Side-chain requirements of a nanobody against a hydrogenase expression/formation protein

A surface that mixes nonpolar and charged side chains poses a chemical problem: a binder must cover the greasy parts without leaving polar groups stripped of water and unpaired. The site considered here is such a surface, formed by helices, a strand and a loop of a hydrogenase expression/formation protein from Alphaproteobacteria, possibly a single domain of it. All structures and changes in binding described here are computed, and none is measured.

The target sequence is MQSDDPFLQALLAELRMLLAQLLESGESGQIDLLRLPMAPAQTEALRALLGQGEIVITLEAEGPSRIEETRLSGVWWVEHHDRAGHLVARLLEVAAVPEIVPAAAPDIGASLGVLSGEDAGKAET

The starting nanobody is QVQLVESGGGLVQAGGSLRLSCAASGFTISNRMLYWYRQAPGKEREWVAAISPGSSFIEYADSVKGRFTISRDNAKNTVYLQMNSLKPEDTAVYYCYVSRRGGYWGQGTQVTVSA

A model of the two together, with the target as the first chain:
């Protein structure tokens, strides 16, 4: 996977390094694309170069978020928007699973409470 | 606390040379990609050069290729930019950058190249 744009080549080299780090230590990483001075054409070229994999994840919190698997396993294109619809984050996340996806233990515990029925509902509110 | 501090800027005549340094503190650069950027007055900040942890990947913007050399000294936790054959269009504030969690910019060092 290569690009004629030497800046995009540098970003691909960083992704390679982050993937190696993920395999060797399990440590996740990210590249914050909004912190970088990128022309829209460079962003579009990078996204096209990385391609789209099989998984798309959407979240609704303090605004819509979309996480797309790229063609590179372990590399995710992540975009967060605020409630007004402004893009507030654009990341390449390097991880086996994006950080925001796993259920937290407190939320899992709350689900047990719901399935335990009336006693949990009455006592737990 | 994470900090990047550039130094070595100054006023130089066209055709001259300068060597910029970027000293990191609060983290080690030994496992990080390091980047140089620059911003001329009234222009967008632009990428200049990048170097991998082991120096096995090095690339430059076309406008500086053959004139600028990026290097690193991991023992001193410092990255360098050797600038040769300087031109007036190289006049800018030069910044170093690391893509460590959230990304960090240095404060910048001014380079002014007179005709």
């Amino acid at each position: 996977m290569q690009s004629d744009d030497p800046f995009l080549q540098a970003l691909l080299a960083e992704l390679r390094m982050l993937l190696a780090q993920l395999l060797e230590s399990g440590e996740s990483g990210q590249i914050d694309l909004l912190r970088l001075p990128m022309a829209p054409a460079q962003t579009e070229a990078l996204r096209a170069l990385l391609g789209q994999g099989e998984i798309v994840i959407t979240l609704e919190a303090e605004g819509p978020s979309r996480i797309e698997e790229t063609r590179l396993s372990g590399v995710w294109w992540v975009e967060h928007h605020d409630r007004a619809g402004h893009l507030v984050a654009r990341l390449l996340e390097v991880a086996a699973v994006p950080e925001i996806v796993p259920a937290a233990a407190p939320d899992i515990g709350a689900s047990l409470g719901v399935l335990s029925g009336e006693d949990a509902g009455k006592a737990e509110t | 606390q994470v900090q990047l501090v550039e130094s070595g800027g100054g006023l130089v005549q066209a055709g001259g040379s300068l060597r910029l340094s970027c000293a990191a503190s609060g983290f080690t650069i030994s496992n990080r990609m390091l980047y140089w950027y620059r911003q001329a007055p009234g222009k967008e900040r632009e990428w200049v050069a990048a170097i991998s942890p082991g120096s096995s990947f090095i690339e430059y913007a076309d406008s500086v290729k053959g004139r600028f050399t990026i290097s690193r000294d991991n023992a001193k936790n410092t990255v360098y930019l050797q600038m040769n054959s300087l031109k007036p269009e190289d006049t800018a504030v030069y910044y170093c950058y690391v893509s460590r969690r959230g990304g960090y910019w240095g404060q910048g060092t001014q380079v002014t190249v007179s005709a």

Residues are numbered sequentially along each chain, not by an antibody scheme. Each round makes one mutation in the template, the best binder so far, which is initially the starting nanobody.

As far as binding goes, the opening mutation, S to G at position 99, is predicted to be strongly detrimental. This CDR3 serine hydrogen-bonds to the target's helical E14, and the variant finds no reliable pose. Glycine removes the hydroxyl and may also loosen the loop.

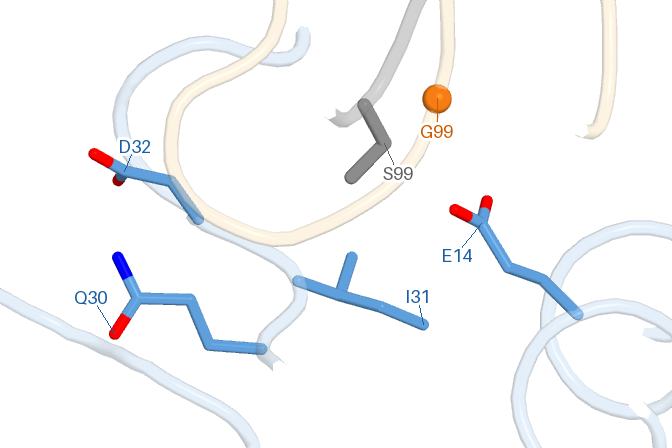
S to G at position 99, overlaid on the template's pose near target E14 and D32, with the old side chain gray, the new one orange and the target blue. Only one of the repeated predictions is pictured each time, with dashes for its possible hydrogen bonds; some don't hold up in repeat predictions, and the text doesn't count them.

Applied to this binder, A to W at position 50 is predicted to be very harmful to binding. The CDR2 alanine only grazes target A10, and the variant cannot be placed with confidence. There is probably no room for an indole.

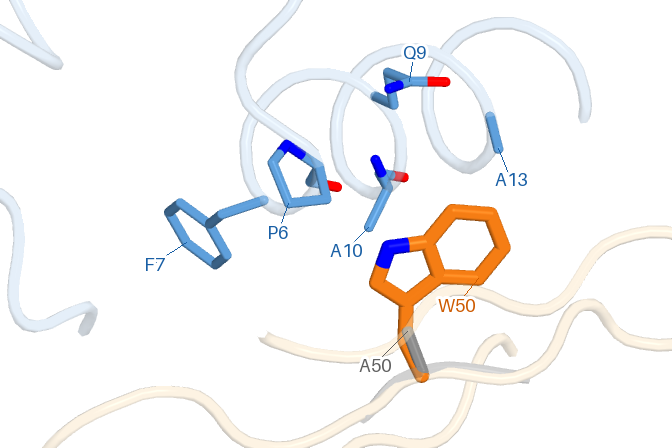
A to W at position 50, overlaid on the template's pose near target F7 and A10.

Against the template, Y to R at position 35 is predicted to leave a far poorer binder. The CDR1 tyrosine lies against target E14 and hydrogen-bonds to it. Arginine could in principle pair with that acid, yet no dependable complex emerges, suggesting that opposite charge cannot replace the tyrosine's fit.

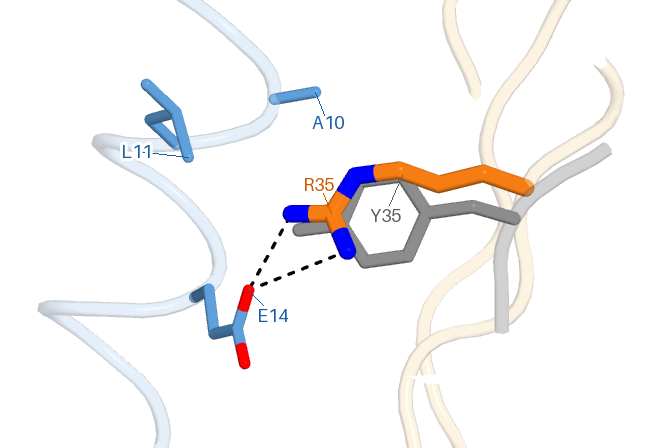
Y to R at position 35, with target A10, L11 and E14.

The next variant carries R to I at position 32, and its predicted binding is far stronger than the template's. Both side chains merely brush target M17 from CDR1, while the binder's E59, in CDR2, gains contact with target P6. So small a change in contacts does not explain the size of the gain. The variant becomes the template.

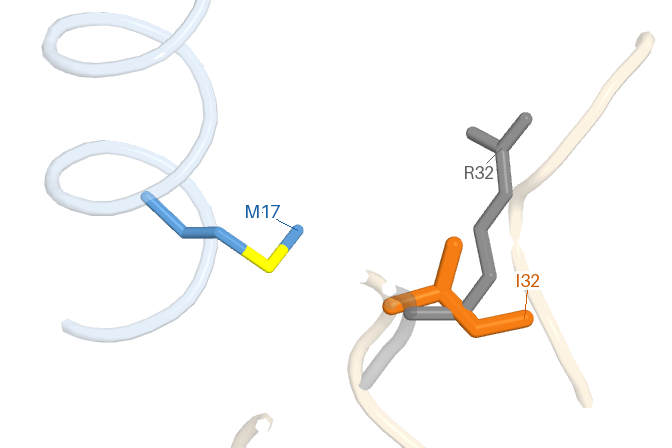
R to I at position 32, with target M17.

If the binder undergoes M to R at position 33, its complex is expected to form much less readily. The CDR1 methionine rests on target E14 and M17, whereas arginine yields no credible pose. Partly burying a charge against this helix may cost more than pairing with E14 could repay.

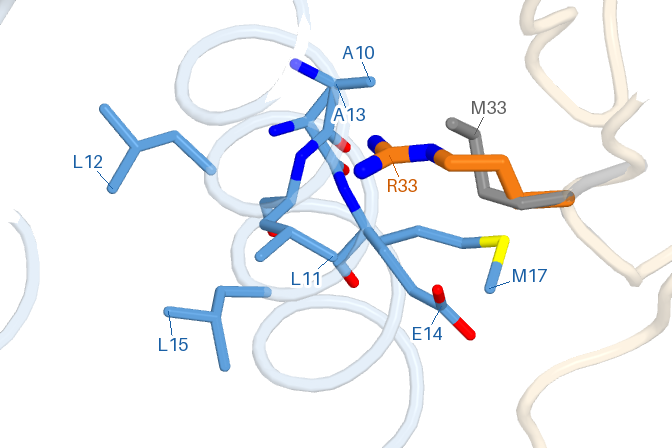
M to R at position 33, overlaid on the template's pose near target E14 and M17.

For binding, F to L at position 57 is predicted to be severely detrimental. The CDR2 ring covers target Q9, A10 and A13, but leucine reaches only A13. The pose shifts, parting the binder's R45 from target P37 and breaking the backbone hydrogen bond from its G103 to target R35. The broad ring seems to steady the whole interface.

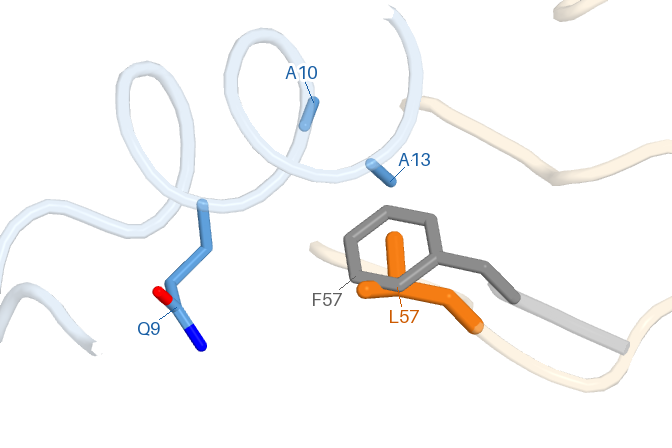
F to L at position 57, with target Q9, A10 and A13.

In this binder, M to F at position 33 is predicted to benefit binding. Phenylalanine keeps the methionine's contacts with target E14 and M17 and adds A13. A flat nonpolar face plausibly covers more of the helix, helped by the small size of that alanine. The mutation is carried forward.

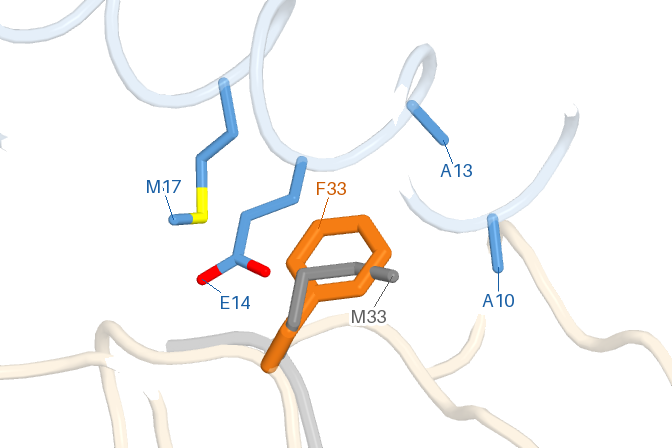
M to F at position 33, with target A13, E14 and M17.

Relative to the template, R to Y at position 100 is predicted to give a better binder. Neither CDR3 residue touches the target steadily, so the effect is presumably indirect. The binder's Y97 gains contact with target R35, while its S99 loses the hydrogen bond to E14. That bond is apparently dispensable, which makes flexibility the likelier explanation for the earlier glycine result. Y100 joins the template.

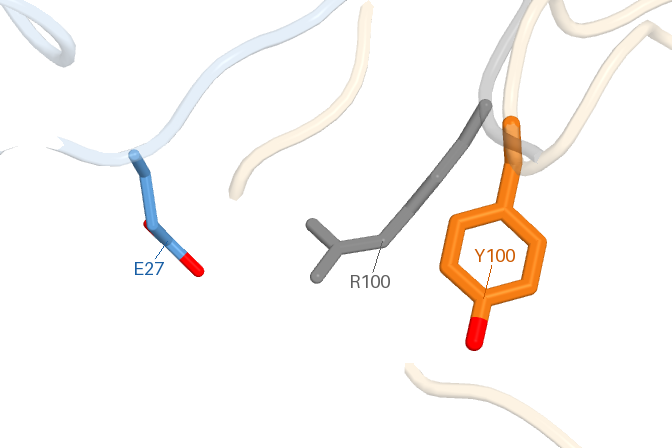
R to Y at position 100, with target E27.

The variant with F to L at position 33 has much weaker modelled binding than the template. The ring spans target A13, E14 and M17, and with leucine no pose is trustworthy. Since methionine also serves here, hydrophobicity alone seems insufficient: the shorter, branched leucine may lack the reach or shape.

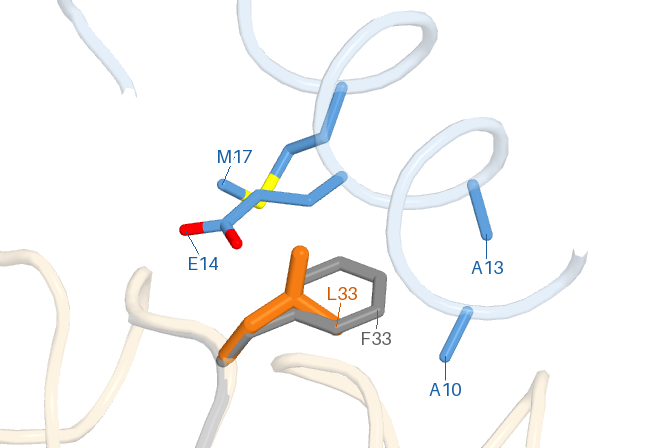
F to L at position 33, overlaid on the template's pose near target A13, E14 and M17.

With G to A at position 103, the complex is expected to form less readily. The alanine touches target D32 and R35, but the backbone hydrogen bonds to R35 from this position and neighbouring G102 disappear. The binder's Y97 also leaves R35 and its E59 leaves P6, although its Y37 gains target L36. Even a methyl group appears to disturb the close approach of CDR3.

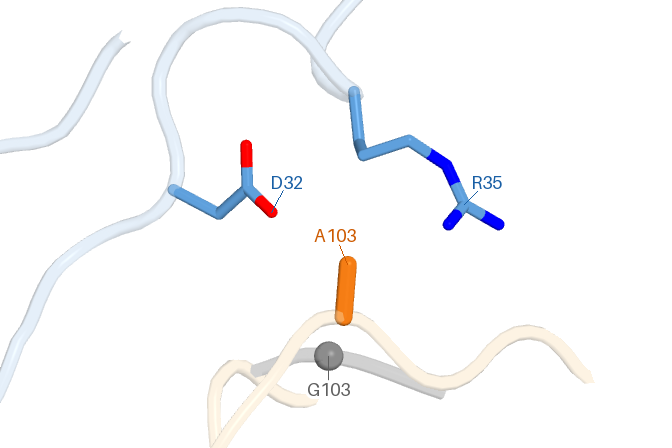
G to A at position 103, with target D32 and R35.

As far as binding goes, S to D at position 56 is predicted to be neutral. Neither residue makes lasting contact with the target from this part of CDR2, so the new charge probably stays in water. The template is unchanged.

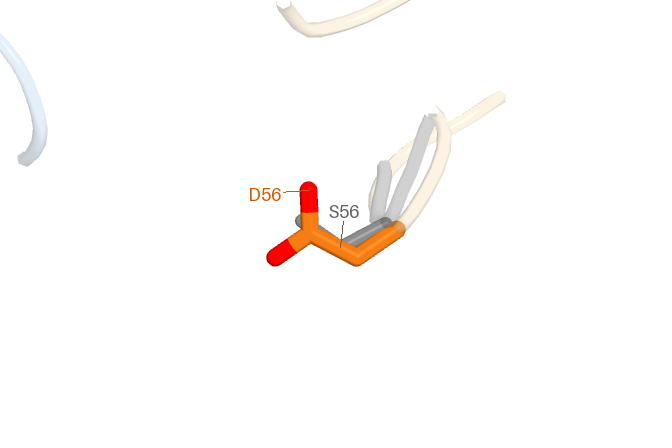
S to D at position 56, with no target residue near enough to draw.

Applied to the template, G to F at position 103 is predicted to be highly detrimental to binding. The ring reaches the target's strand at Q30, I31 and D32. However, target R35 loses its hydrogen bonds with the binder's position 103, G102 and W105, along with its contact with Y97. As with alanine, the added surface seems a poor exchange for those bonds.

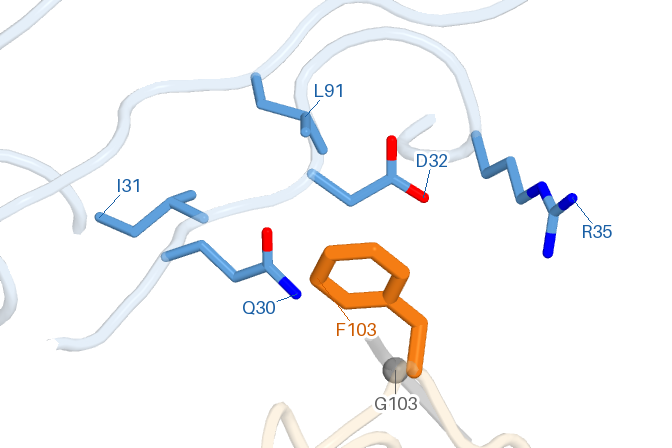
G to F at position 103, with target Q30, I31, D32 and R35.

Against the template, Y to F at position 35 is predicted to leave a much poorer binder. By this stage the tyrosine nestles against target F7, L11 and E14, hydrogen-bonding to E14 and to the backbone of A10. Phenylalanine lacks only the hydroxyl, yet gives no convincing pose, which points to those bonds as essential.

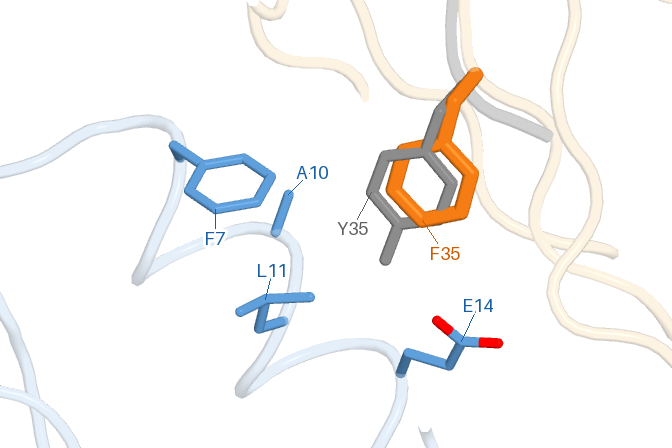
Y to F at position 35, overlaid on the template's pose near target F7, A10, L11 and E14.

For the variant with N to F at position 31, computed binding is on par with the template's. The CDR1 asparagine skims target M17 and Q21, and the phenylalanine hydrogen-bonds to Q21 through its backbone. The ring seems to add little at this edge of the site, and it is not kept.

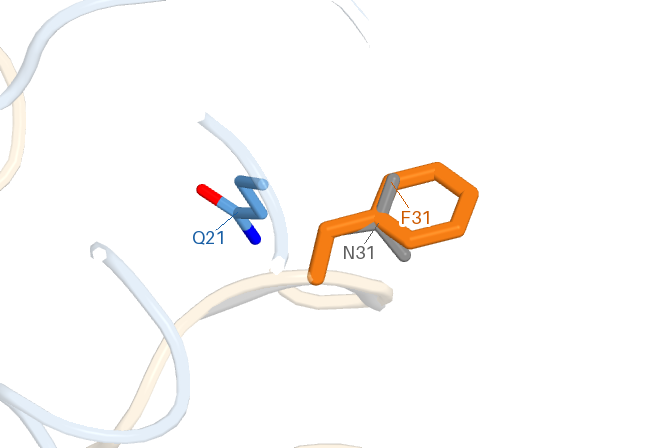
N to F at position 31, with target Q21.

If the binder undergoes Y to V at position 35, its complex is predicted to form far less readily. No well-defined pose remains. Valine has no hydroxyl for target A10 and E14, and is probably too short to reach F7 and L11.

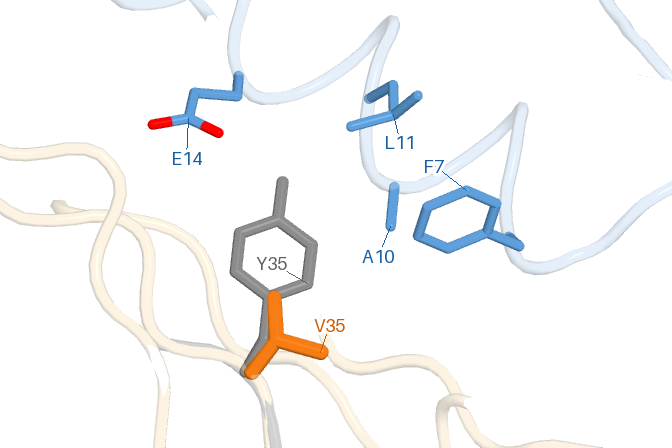
Y to V at position 35, overlaid on the template's pose near target F7, A10, L11 and E14.

In terms of binding, Y to R at position 97 is predicted to be very damaging. The CDR3 tyrosine lies along target R35 and L36, and arginine retains only L36. The binder's G103 and W105 lose their hydrogen bonds to R35, though its S99 regains the one to E14. Repulsion between the two arginines is a plausible cause.

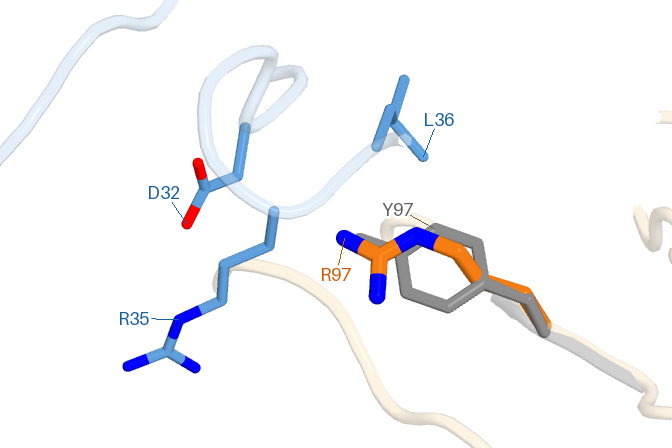
Y to R at position 97, with target D32, R35 and L36.

Introduced into this binder, P to I at position 53 is predicted to be detrimental to binding. The CDR2 proline meets target M17, while isoleucine holds no stable contact. The binder's Y35 loses its bond to A10 and its packing against E14, and its F57 slips off Q9, although S99 again bonds to E14. Proline's rigidity may help align the binder along the helix.

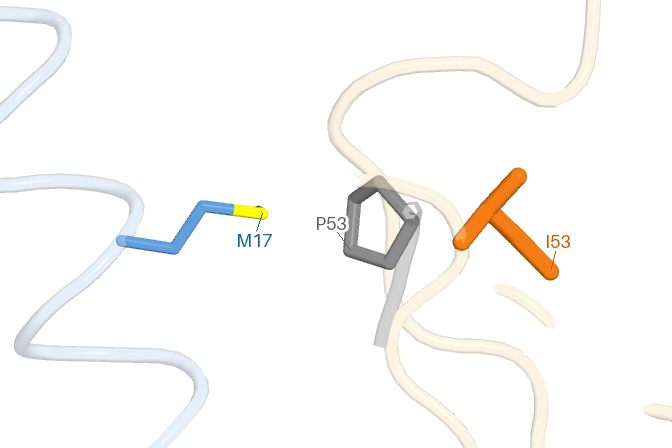
P to I at position 53, with target M17.

Compared with the template, Y to E at position 35 is predicted to produce a far weaker binder. The nanobody adopts a different pose, in which the glutamate lies against target R35 and forms a salt bridge with it, but sits near the like-charged D32. An acid lacks the ring and would face target E14 in the original pose, which may explain the move.

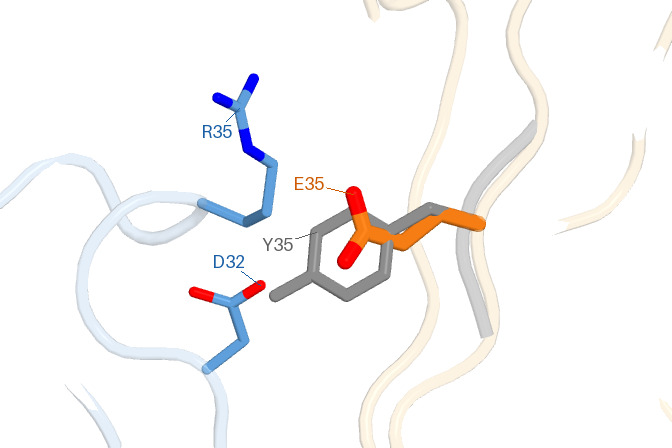
Y to E at position 35, with the template overlaid on the new pose near target D32 and R35.

The best design combines R to I at position 32, M to F at position 33 and R to Y at position 100. It is predicted to bind far better than the starting nanobody, with a confidently modelled interface.

Its sequence is QVQLVESGGGLVQAGGSLRLSCAASGFTISNIFLYWYRQAPGKEREWVAAISPGSSFIEYADSVKGRFTISRDNAKNTVYLQMNSLKPEDTAVYYCYVSYRGGYWGQGTQVTVSA

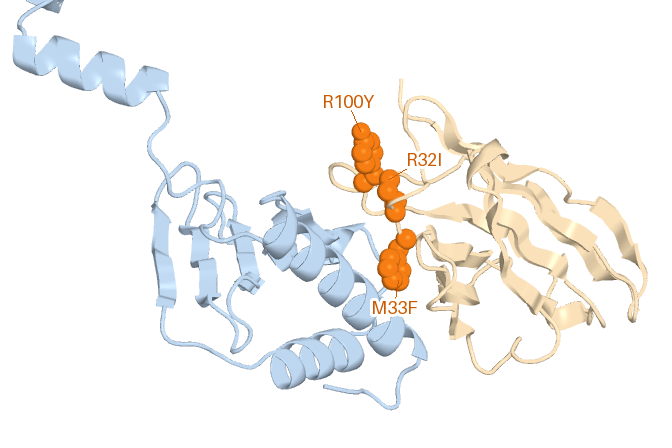
The whole final complex, with the target pale blue, the binder pale orange and the side chains that differ from the start as orange spheres.

The predictions favor a binder that holds two regions of this target. Along the helix from P6 to M17, they favor tyrosine at binder position 35, whose ring and hydroxyl engage F7, A10, L11 and E14, flanked by phenylalanines at 33 and 57 and proline at 53. Around target R35, L36 and P37, they favor tyrosine at binder position 97 and glycine at 103, which preserve the hydrogen bonds to R35. The framework residues Y37, R45, W47 and W105 complete the interface but remain untested.

Isoleucine at binder position 32 and tyrosine at 100 are preferred to arginine, for reasons the contacts leave unclear, while 31 and 56 tolerate the changes tried. The predictions argue against charge at 33, 35 or 97, leucine in place of either phenylalanine, bulk at 50, glycine at 99, and a side chain at 103 that trades hydrogen bonds for extra surface.